The target was a glycoside hydrolase family 95-like protein from an unclassified Paenibacillus, possibly a single domain of it.

Target sequence: MLLQSHERDIHLLPALPGEWNEGSVKGLRARGGYTVNVSWANGLLEEATVTADFDGRSSVRYRGQTLDIDFTAGTSVTIGTAEEGLLRIRRGDAGTA

Starting minibinder sequence: NNHDEIEKAKTRKFLRELKVMMDQAQAMVDENVGELPKDQLREFNRDMKETKRLYKKVKKDMDPKLVRKLKRAGRRLLISYIALLVWYAFA

Structure prediction before any mutation:
Amino acid sequence: MLLQSHERDIHLLPALPGEWNEGSVKGLRARGGYTVNVSWANGLLEEATVTADFDGRSSVRYRGQTLDIDFTAGTSVTIGTAEEGLLRIRRGDAGTA
Amino acid sequence: NNHDEIEKAKTRKFLRELKVMMDQAQAMVDENVGELPKDQLREFNRDMKETKRLYKKVKKDMDPKLVRKLKRAGRRLLISYIALLVWYAFA
């Protein structure tokens, strides 16, 4: 078990009333100069699209997972979820310009 | 009637779930206040205050008009809370 109850977890999505188990928000600003669009379904993150203002490397955390991503200024990376809510970079955005 | 009782049960469930979200959001903000952006934090505090006010009224009297107002305020609170979570998620 790599994750413990004492670790601070940063969640991209909070616990939600069931009535709001689906939705999206666009144009959110993240620390380090990023613009983020977030969508969710069934109370779980479905997709996050991250556009970077600057070249840089940053970590994205969700439900105890961390993705380290290299960003190129002005480009977007799309992060989706796979089985059991595992984060993964979508093929079309990873390593491309 | 049966329809009214179904709707009241749905409202009670929503109130419980909303309270969980509100408590989690307040705890996250309280633990991280010095790291959160001032403008977004101010918006969150405003949304939380209004949602708490309406939550208390609906708990006392499940007037459909008040329930609608609470859902609108709670939705705004959800958005302002997600904005804080997204800000904090990047390192």

All structures and binding effects described here were predicted by computer, and none should be taken as an experimental result.

## Round 1: M28F and Y88F

Binder M28, in helix 1, had no stable contact with the target. Y88, in the C-terminal loop, lay against target I10 and made a backbone hydrogen bond to R31. What M28F and Y88F did to predicted binding was strengthen it, and this variant became the current lead.

F28 also lacked a stable contact, while F88 kept the tyrosine's interactions, added packing with target R8 and gained a backbone hydrogen bond to R61. The hydroxyl seemed dispensable, but neither substitution could be credited alone.

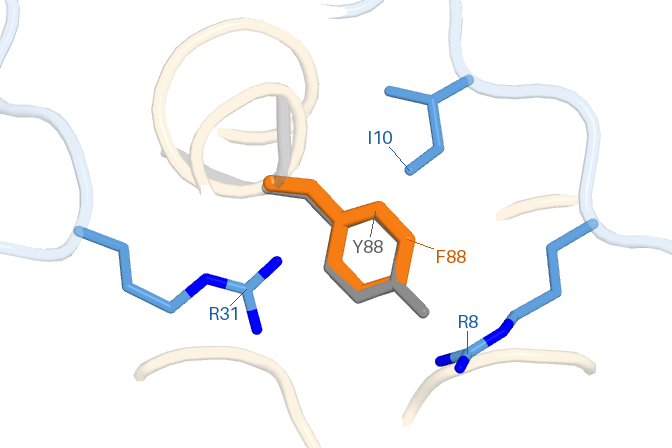
Y88F near target R8, I10 and R31, with the old side chain gray, the new one orange and target residues blue. In every panel, a dashed line is a polar contact in that particular model; the text goes by what most predictions agree on, which may be fewer bonds.

## Round 2: L18I

Binder L18, in helix 1, rested on target W20. The predicted effect of L18I on affinity was detrimental, and the lead was kept.

I18 only grazed target P17 and W20. Isoleucine is as large as leucine but branches closer to the backbone, which probably left it less able to reach the indole ring.

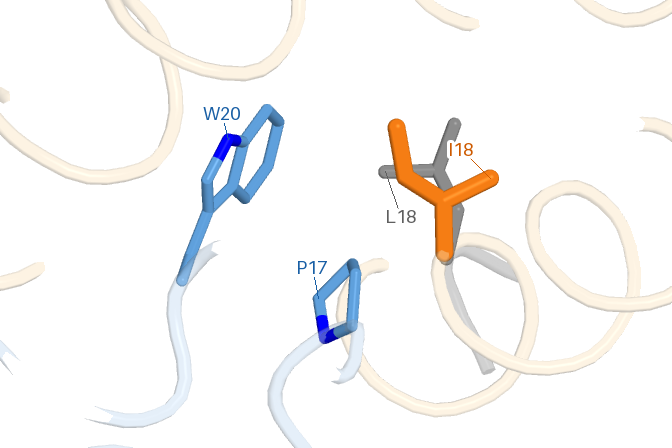
L18I beside target P17 and W20.

## Round 3: F90P

Binder F90, in the C-terminal loop, had packed in the starting design against target A30, Y34, V36, V50 and V60, with a backbone hydrogen bond to R31. Once F90P was made, the modelled interaction was strengthened, and the substitution was carried forward.

P90 had no lasting contact, and the binder shifted. Its L85 gained a backbone hydrogen bond with target H11, V86 reached A30, and F14 traded P17 for E19. Backbone bonds from binder F88 to target R31 and from A89 to R61 disappeared. Proline restricts the backbone, so it may have favored a different placement that outweighed the lost aromatic packing.

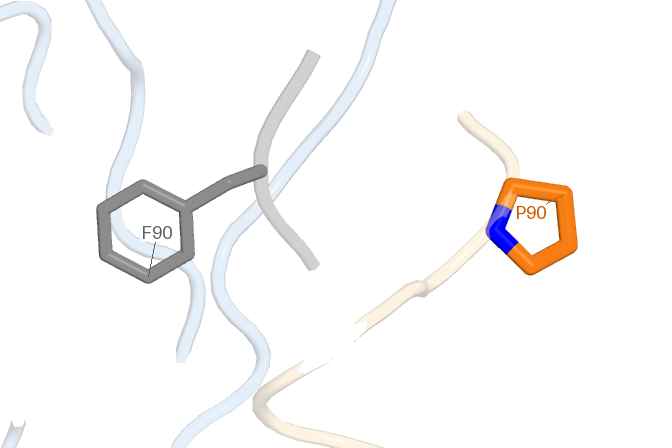
F90P, with the old binder laid onto the new pose and no target residue close enough to draw.

## Round 4: I82L and A91E

The binder was changed by I82L and A91E. In helix 3, I82 had packed against target L13, P14 and W40, while the terminal A91 touched target E7. What followed for predicted binding was severe impairment, and both were discarded.

L82 kept the same partners, E91 merely brushed target R31, and binder E35 gained a backbone hydrogen bond to R31. Losing the E7 contact or reshaping the side chain at 82 could have been responsible.

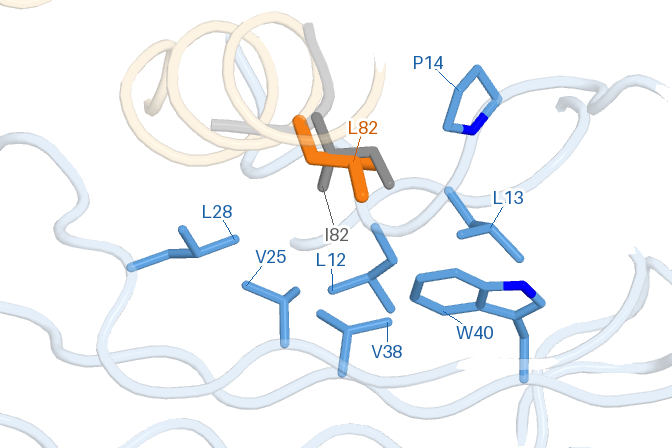
I82L among target residues including L13, P14 and W40.

## Round 5: F14V and G74F

Binder F14, in helix 1, contacted target E19 and W20, and G74, in helix 3, only skirted W20. With F14V and G74F, binding was expected to fall far below that of the current lead, which was retained.

V14 kept both partners, F74 met target P17 and W20, and binder K71 reached W20. However, binder M21 lost W20, I82 lost L13, and L85 lost its backbone bond with H11. Redistributing bulk around the tryptophan may have unseated the helices.

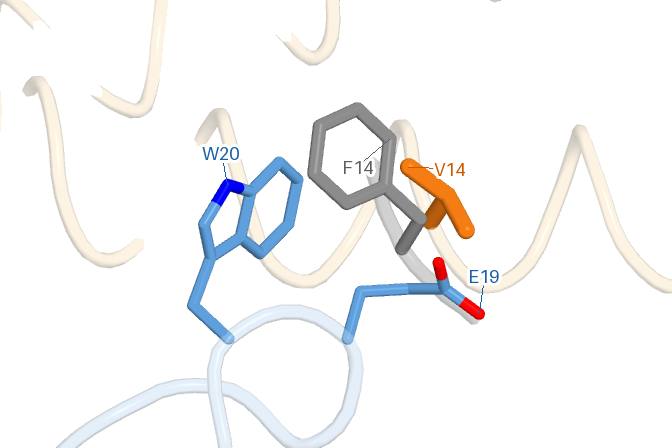
F14V next to target E19 and W20.

## Round 6: K19E

Binder K19, in helix 1, had no persistent target contact. What K19E did to computed binding was leave it about as it was, so the lead stood.

E19 of the binder made no such contact either. The charge reversal probably mattered little because the position lay outside the interface.

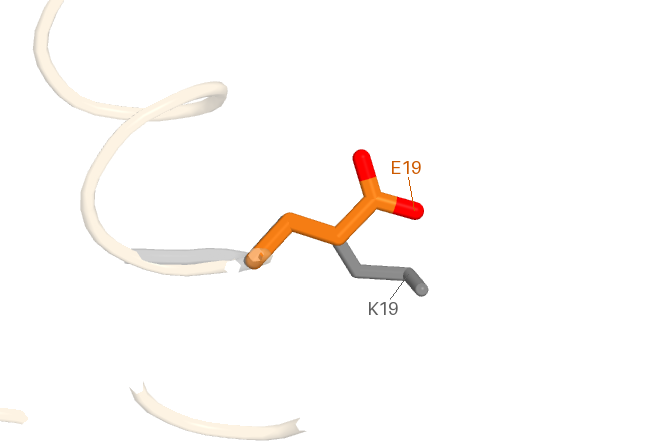
K19E, with no target residue near enough to be shown.

## Round 7: A83L and W87V

In helix 3, binder A83 lightly touched target L28 and R29. W87 lay against target R29, A30 and R31 and shared a backbone hydrogen bond with R31. The expected effect of A83L and W87V on affinity was strongly detrimental, and neither was adopted.

The variant could not be placed reliably on the target, so its contacts were unknown. Removing a broad aromatic surface, crowding the alanine site, or both might explain the result.

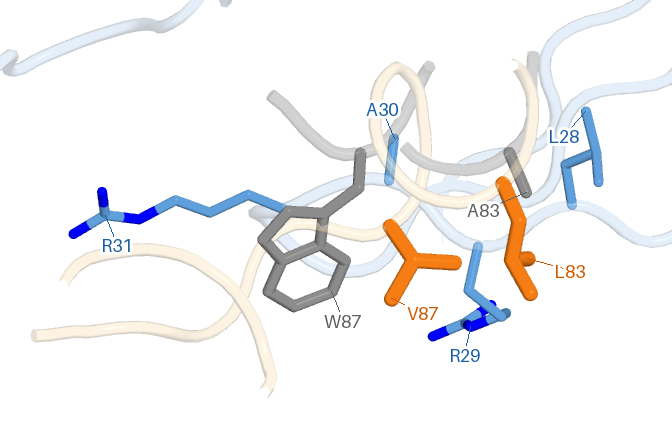
W87V and A83L beside target L28, R29, A30 and R31.

## Round 8: L85M and A89V

Binder L85, in helix 3, packed against target H11 and P14 and bonded to the H11 backbone. Loop residue A89 touched H11 and bonded to the backbone of target D9. Once L85M and A89V were made, the predicted interaction was undermined, and the lead stayed in place.

M85 contacted target H11, L13 and P14, and V89 contacted D9 and I10, but both backbone hydrogen bonds were gone. The new packing apparently did not compensate.

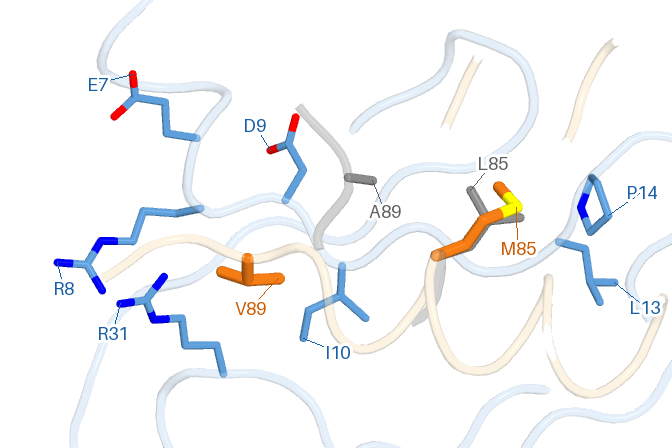
A89V and L85M near target D9, I10, L13 and P14, with the old binder laid onto the new pose.

## Round 9: M21E

The binder was changed by M21E, at a helix 1 position that had rested on target P17 and W20. What followed in the model was impaired binding, so methionine was kept.

E21 retained only P17, and binder L85 lost its backbone bond with target H11. A carboxylate is costly to remove from water and probably suited this nonpolar patch poorly.

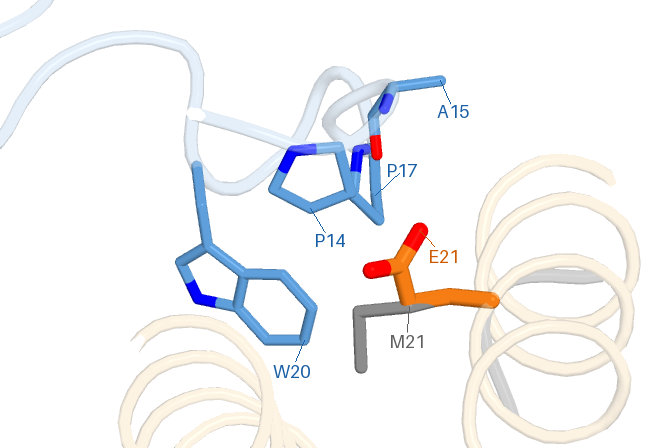
M21E near target P14, A15, P17 and W20.

## Round 10: I82L and A91P

Binder I82 sat against target L13, P14 and W40, and A91 against target E7. For the I82L and A91P variant, binding was expected to decrease sharply, leaving the lead unchanged.

L82 again kept its partners, P91 hardly touched target R31, and binder V86 gained I10. Rounds 4 and 10 shared I82L, but both also removed the alanine and its E7 contact, so the cause remained unresolved.

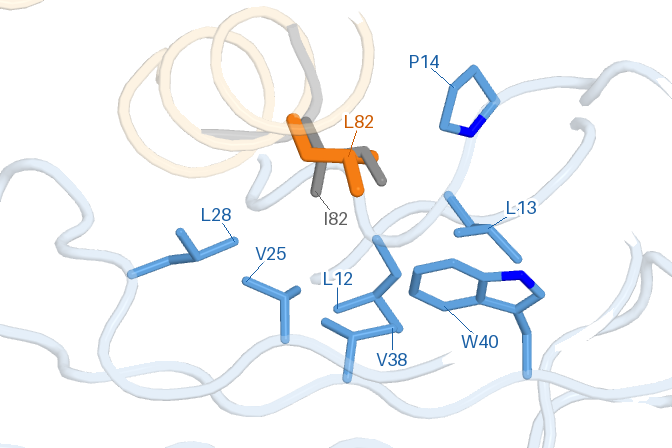
I82L with surrounding target residues, including L13, P14, V25 and W40.

## Round 11: A89P

Binder A89 touched target H11 and formed a backbone hydrogen bond with D9. What A89P did to modelled binding was weaken it greatly, and it was dropped.

P89 only skimmed target I10 and H11. The D9 bond vanished, along with the bond from binder L85 to H11 and the packing of F88 on R8. Proline has no amide hydrogen and limits backbone angles, which likely disrupted pairing with this target loop.

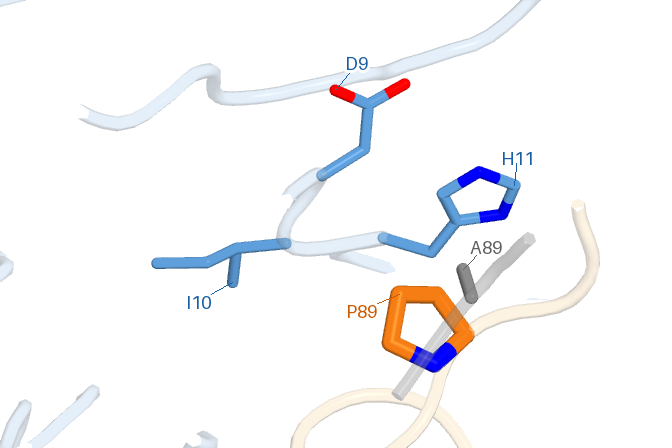
A89P alongside target D9, I10 and H11.

## Round 12: K71F and V86F

In helix 3, binder K71 packed against target E19 and formed a salt bridge with it, while V86 nestled against target L28, A30 and V36. The computed effect of K71F and V86F on affinity was highly detrimental, and the lead held.

No trustworthy binding arrangement emerged. Phenylalanine could not supply the charge at 71 and may have been too large at 86, but the two effects were not separated.

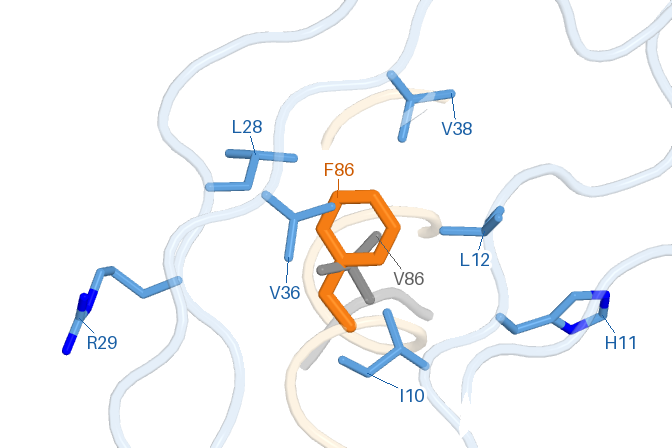
V86F among target residues including I10, L28 and V36.

## Round 13: L85A

Binder L85 contacted target H11 and P14 and shared a backbone hydrogen bond with H11. Once L85A was made, the interaction was predicted to be weaker, so leucine remained.

A85 made only a glancing contact with H11 and lost the bond. Alanine has the same backbone groups, so the longer side chain had probably helped hold them in position.

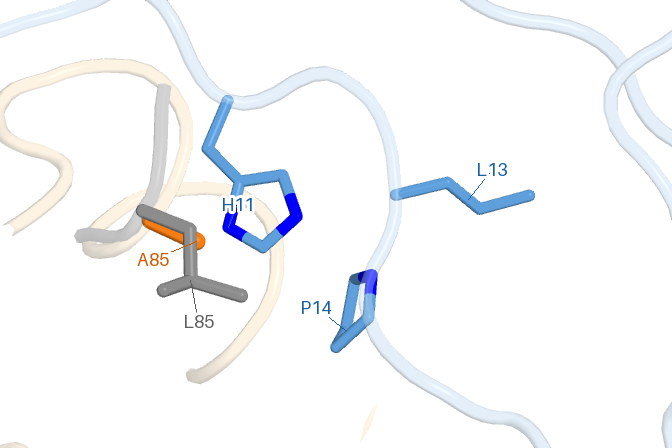
L85A beside target H11, L13 and P14.

## Round 14: R75V and A83L

The binder was changed by R75V and A83L, both in helix 3. R75 had leaned on target W20, and A83 had grazed target L28 and R29. What followed was a large loss of predicted binding, and the pair was set aside.

V75 still met W20, and L83 packed against L28. Yet binder I79 lost target V25, I82 lost L13, and L85 lost its backbone bond with H11. Leucine may have propped the helix away from the target, which would also fit round 7, though A83L was never tested alone.

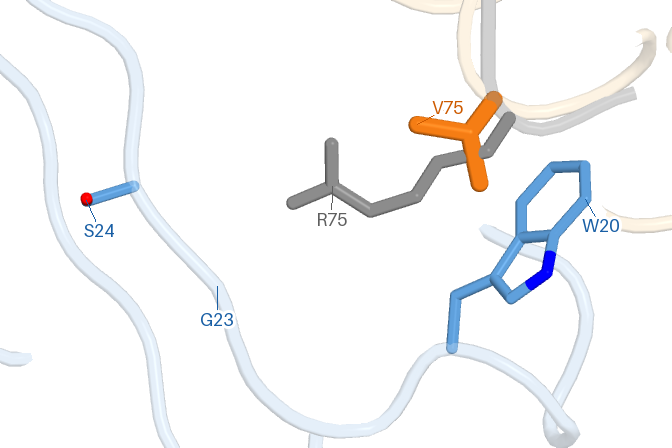
R75V near target W20, G23 and S24.

## Round 15: E17G and G74S

Binder E17, in helix 1, lay on target P17 and hydrogen-bonded to the G18 backbone, while G74 scarcely reached target W20. With E17G and G74S, binding was expected to drop steeply relative to the current lead, which was kept.

G17 had no stable contact. S74 met W20, but packing was lost between binder K71 and target E19, Y81 and P14, and I82 and L13. Glycine removed a hydrogen bond and may have loosened helix 1, while added bulk at 74 could have crowded W20, as in round 5.

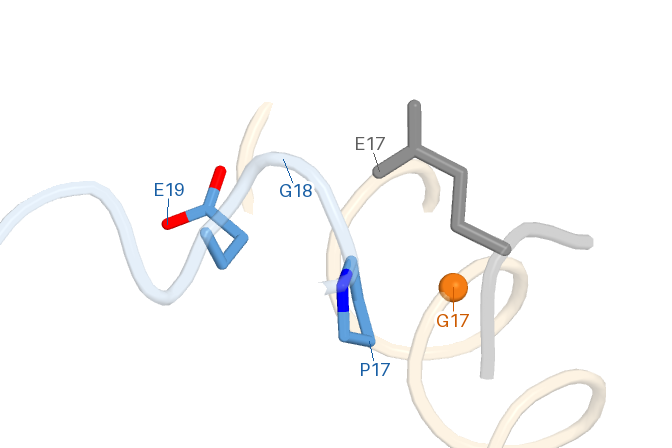
E17G next to target P17, G18 and E19.

## Round 16: R75E

Binder R75 leaned on target W20. What R75E did to predicted binding was leave it essentially level, and arginine was retained.

E75 also packed against W20. The contact probably relied on the aliphatic part of the side chain more than on its charge.

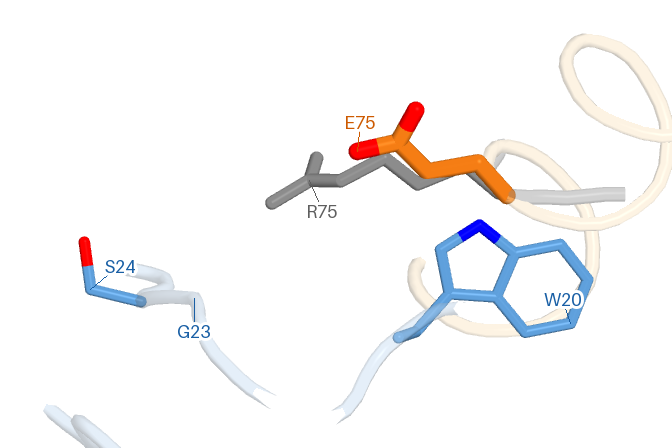
R75E beside target W20, G23 and S24.

## Round 17: V33R and L85R

Binder V33, in a loop, had no stable target contact. L85 touched target H11 and P14 and bonded to the H11 backbone. The predicted effect of V33R and L85R on affinity was beneficial, and the variant became the current lead.

R33 stayed out of stable contact. R85 gave up P14 but kept the packing and backbone bond with H11 and added a further hydrogen bond to it. Binder V86 exchanged target A30 for I10, A89 gained a backbone bond to R31, and I82 lost L13. Arginine's long stem and polar tip plausibly suited the histidine, although a contribution from V33R could not be excluded.

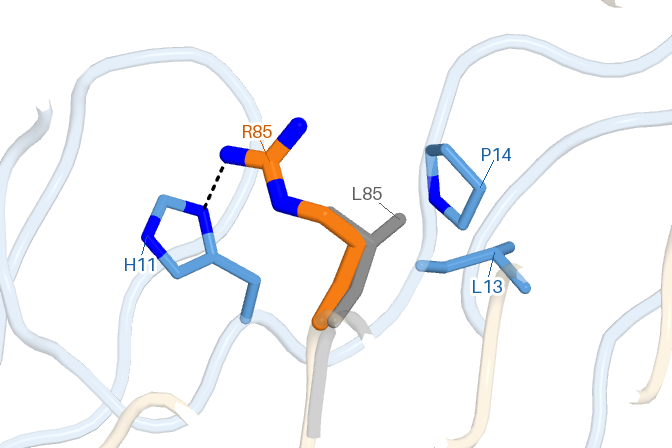
L85R near target H11, L13 and P14.

## What the predictions favored

The best design overall carried M28F, V33R, L85R, Y88F and F90P. Its predicted binding was far better than that of the starting design, and its interface was modelled with confidence.

Final sequence: NNHDEIEKAKTRKFLRELKVMMDQAQAFVDENRGELPKDQLREFNRDMKETKRLYKKVKKDMDPKLVRKLKRAGRRLLISYIALRVWFAPA

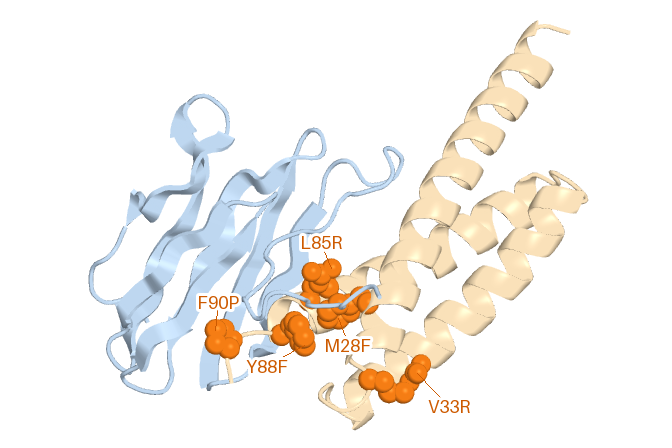
The final complex, with the target pale blue, the binder pale orange and side chains that differ from the start as orange spheres.

Around target P17 and W20, the predictions favored nonpolar packing from binder F14, L18, M21 and L78, with isoleucine at 18 and glutamate at 21 both disfavored. At the edge of this patch, binder E17 hydrogen-bonded to target G18 and K71 paired with target E19. Either charge was tolerated at binder positions 19 and 75.

Along helix 3, the favored design placed I79 on target V25, Y81 on P14, I82 on P14 and W40, V86 on I10, L28 and V36, and W87 on A30 and R31. Variants that enlarged binder positions 74, 83 or 86, or replaced I82 and A91, fared much worse, though always with two substitutions at once.

At the target loop from H6 to H11, the predictions favored backbone pairing, supported by a long side chain such as arginine at binder position 85, phenylalanine at 88 and alanine at 89. Binder F28 packed on target H6, and E35 formed salt bridges with R8 and R31. Proline was favored at binder position 90, but alanine at 85 and proline at 89 were choices to avoid, probably because they undid that pairing.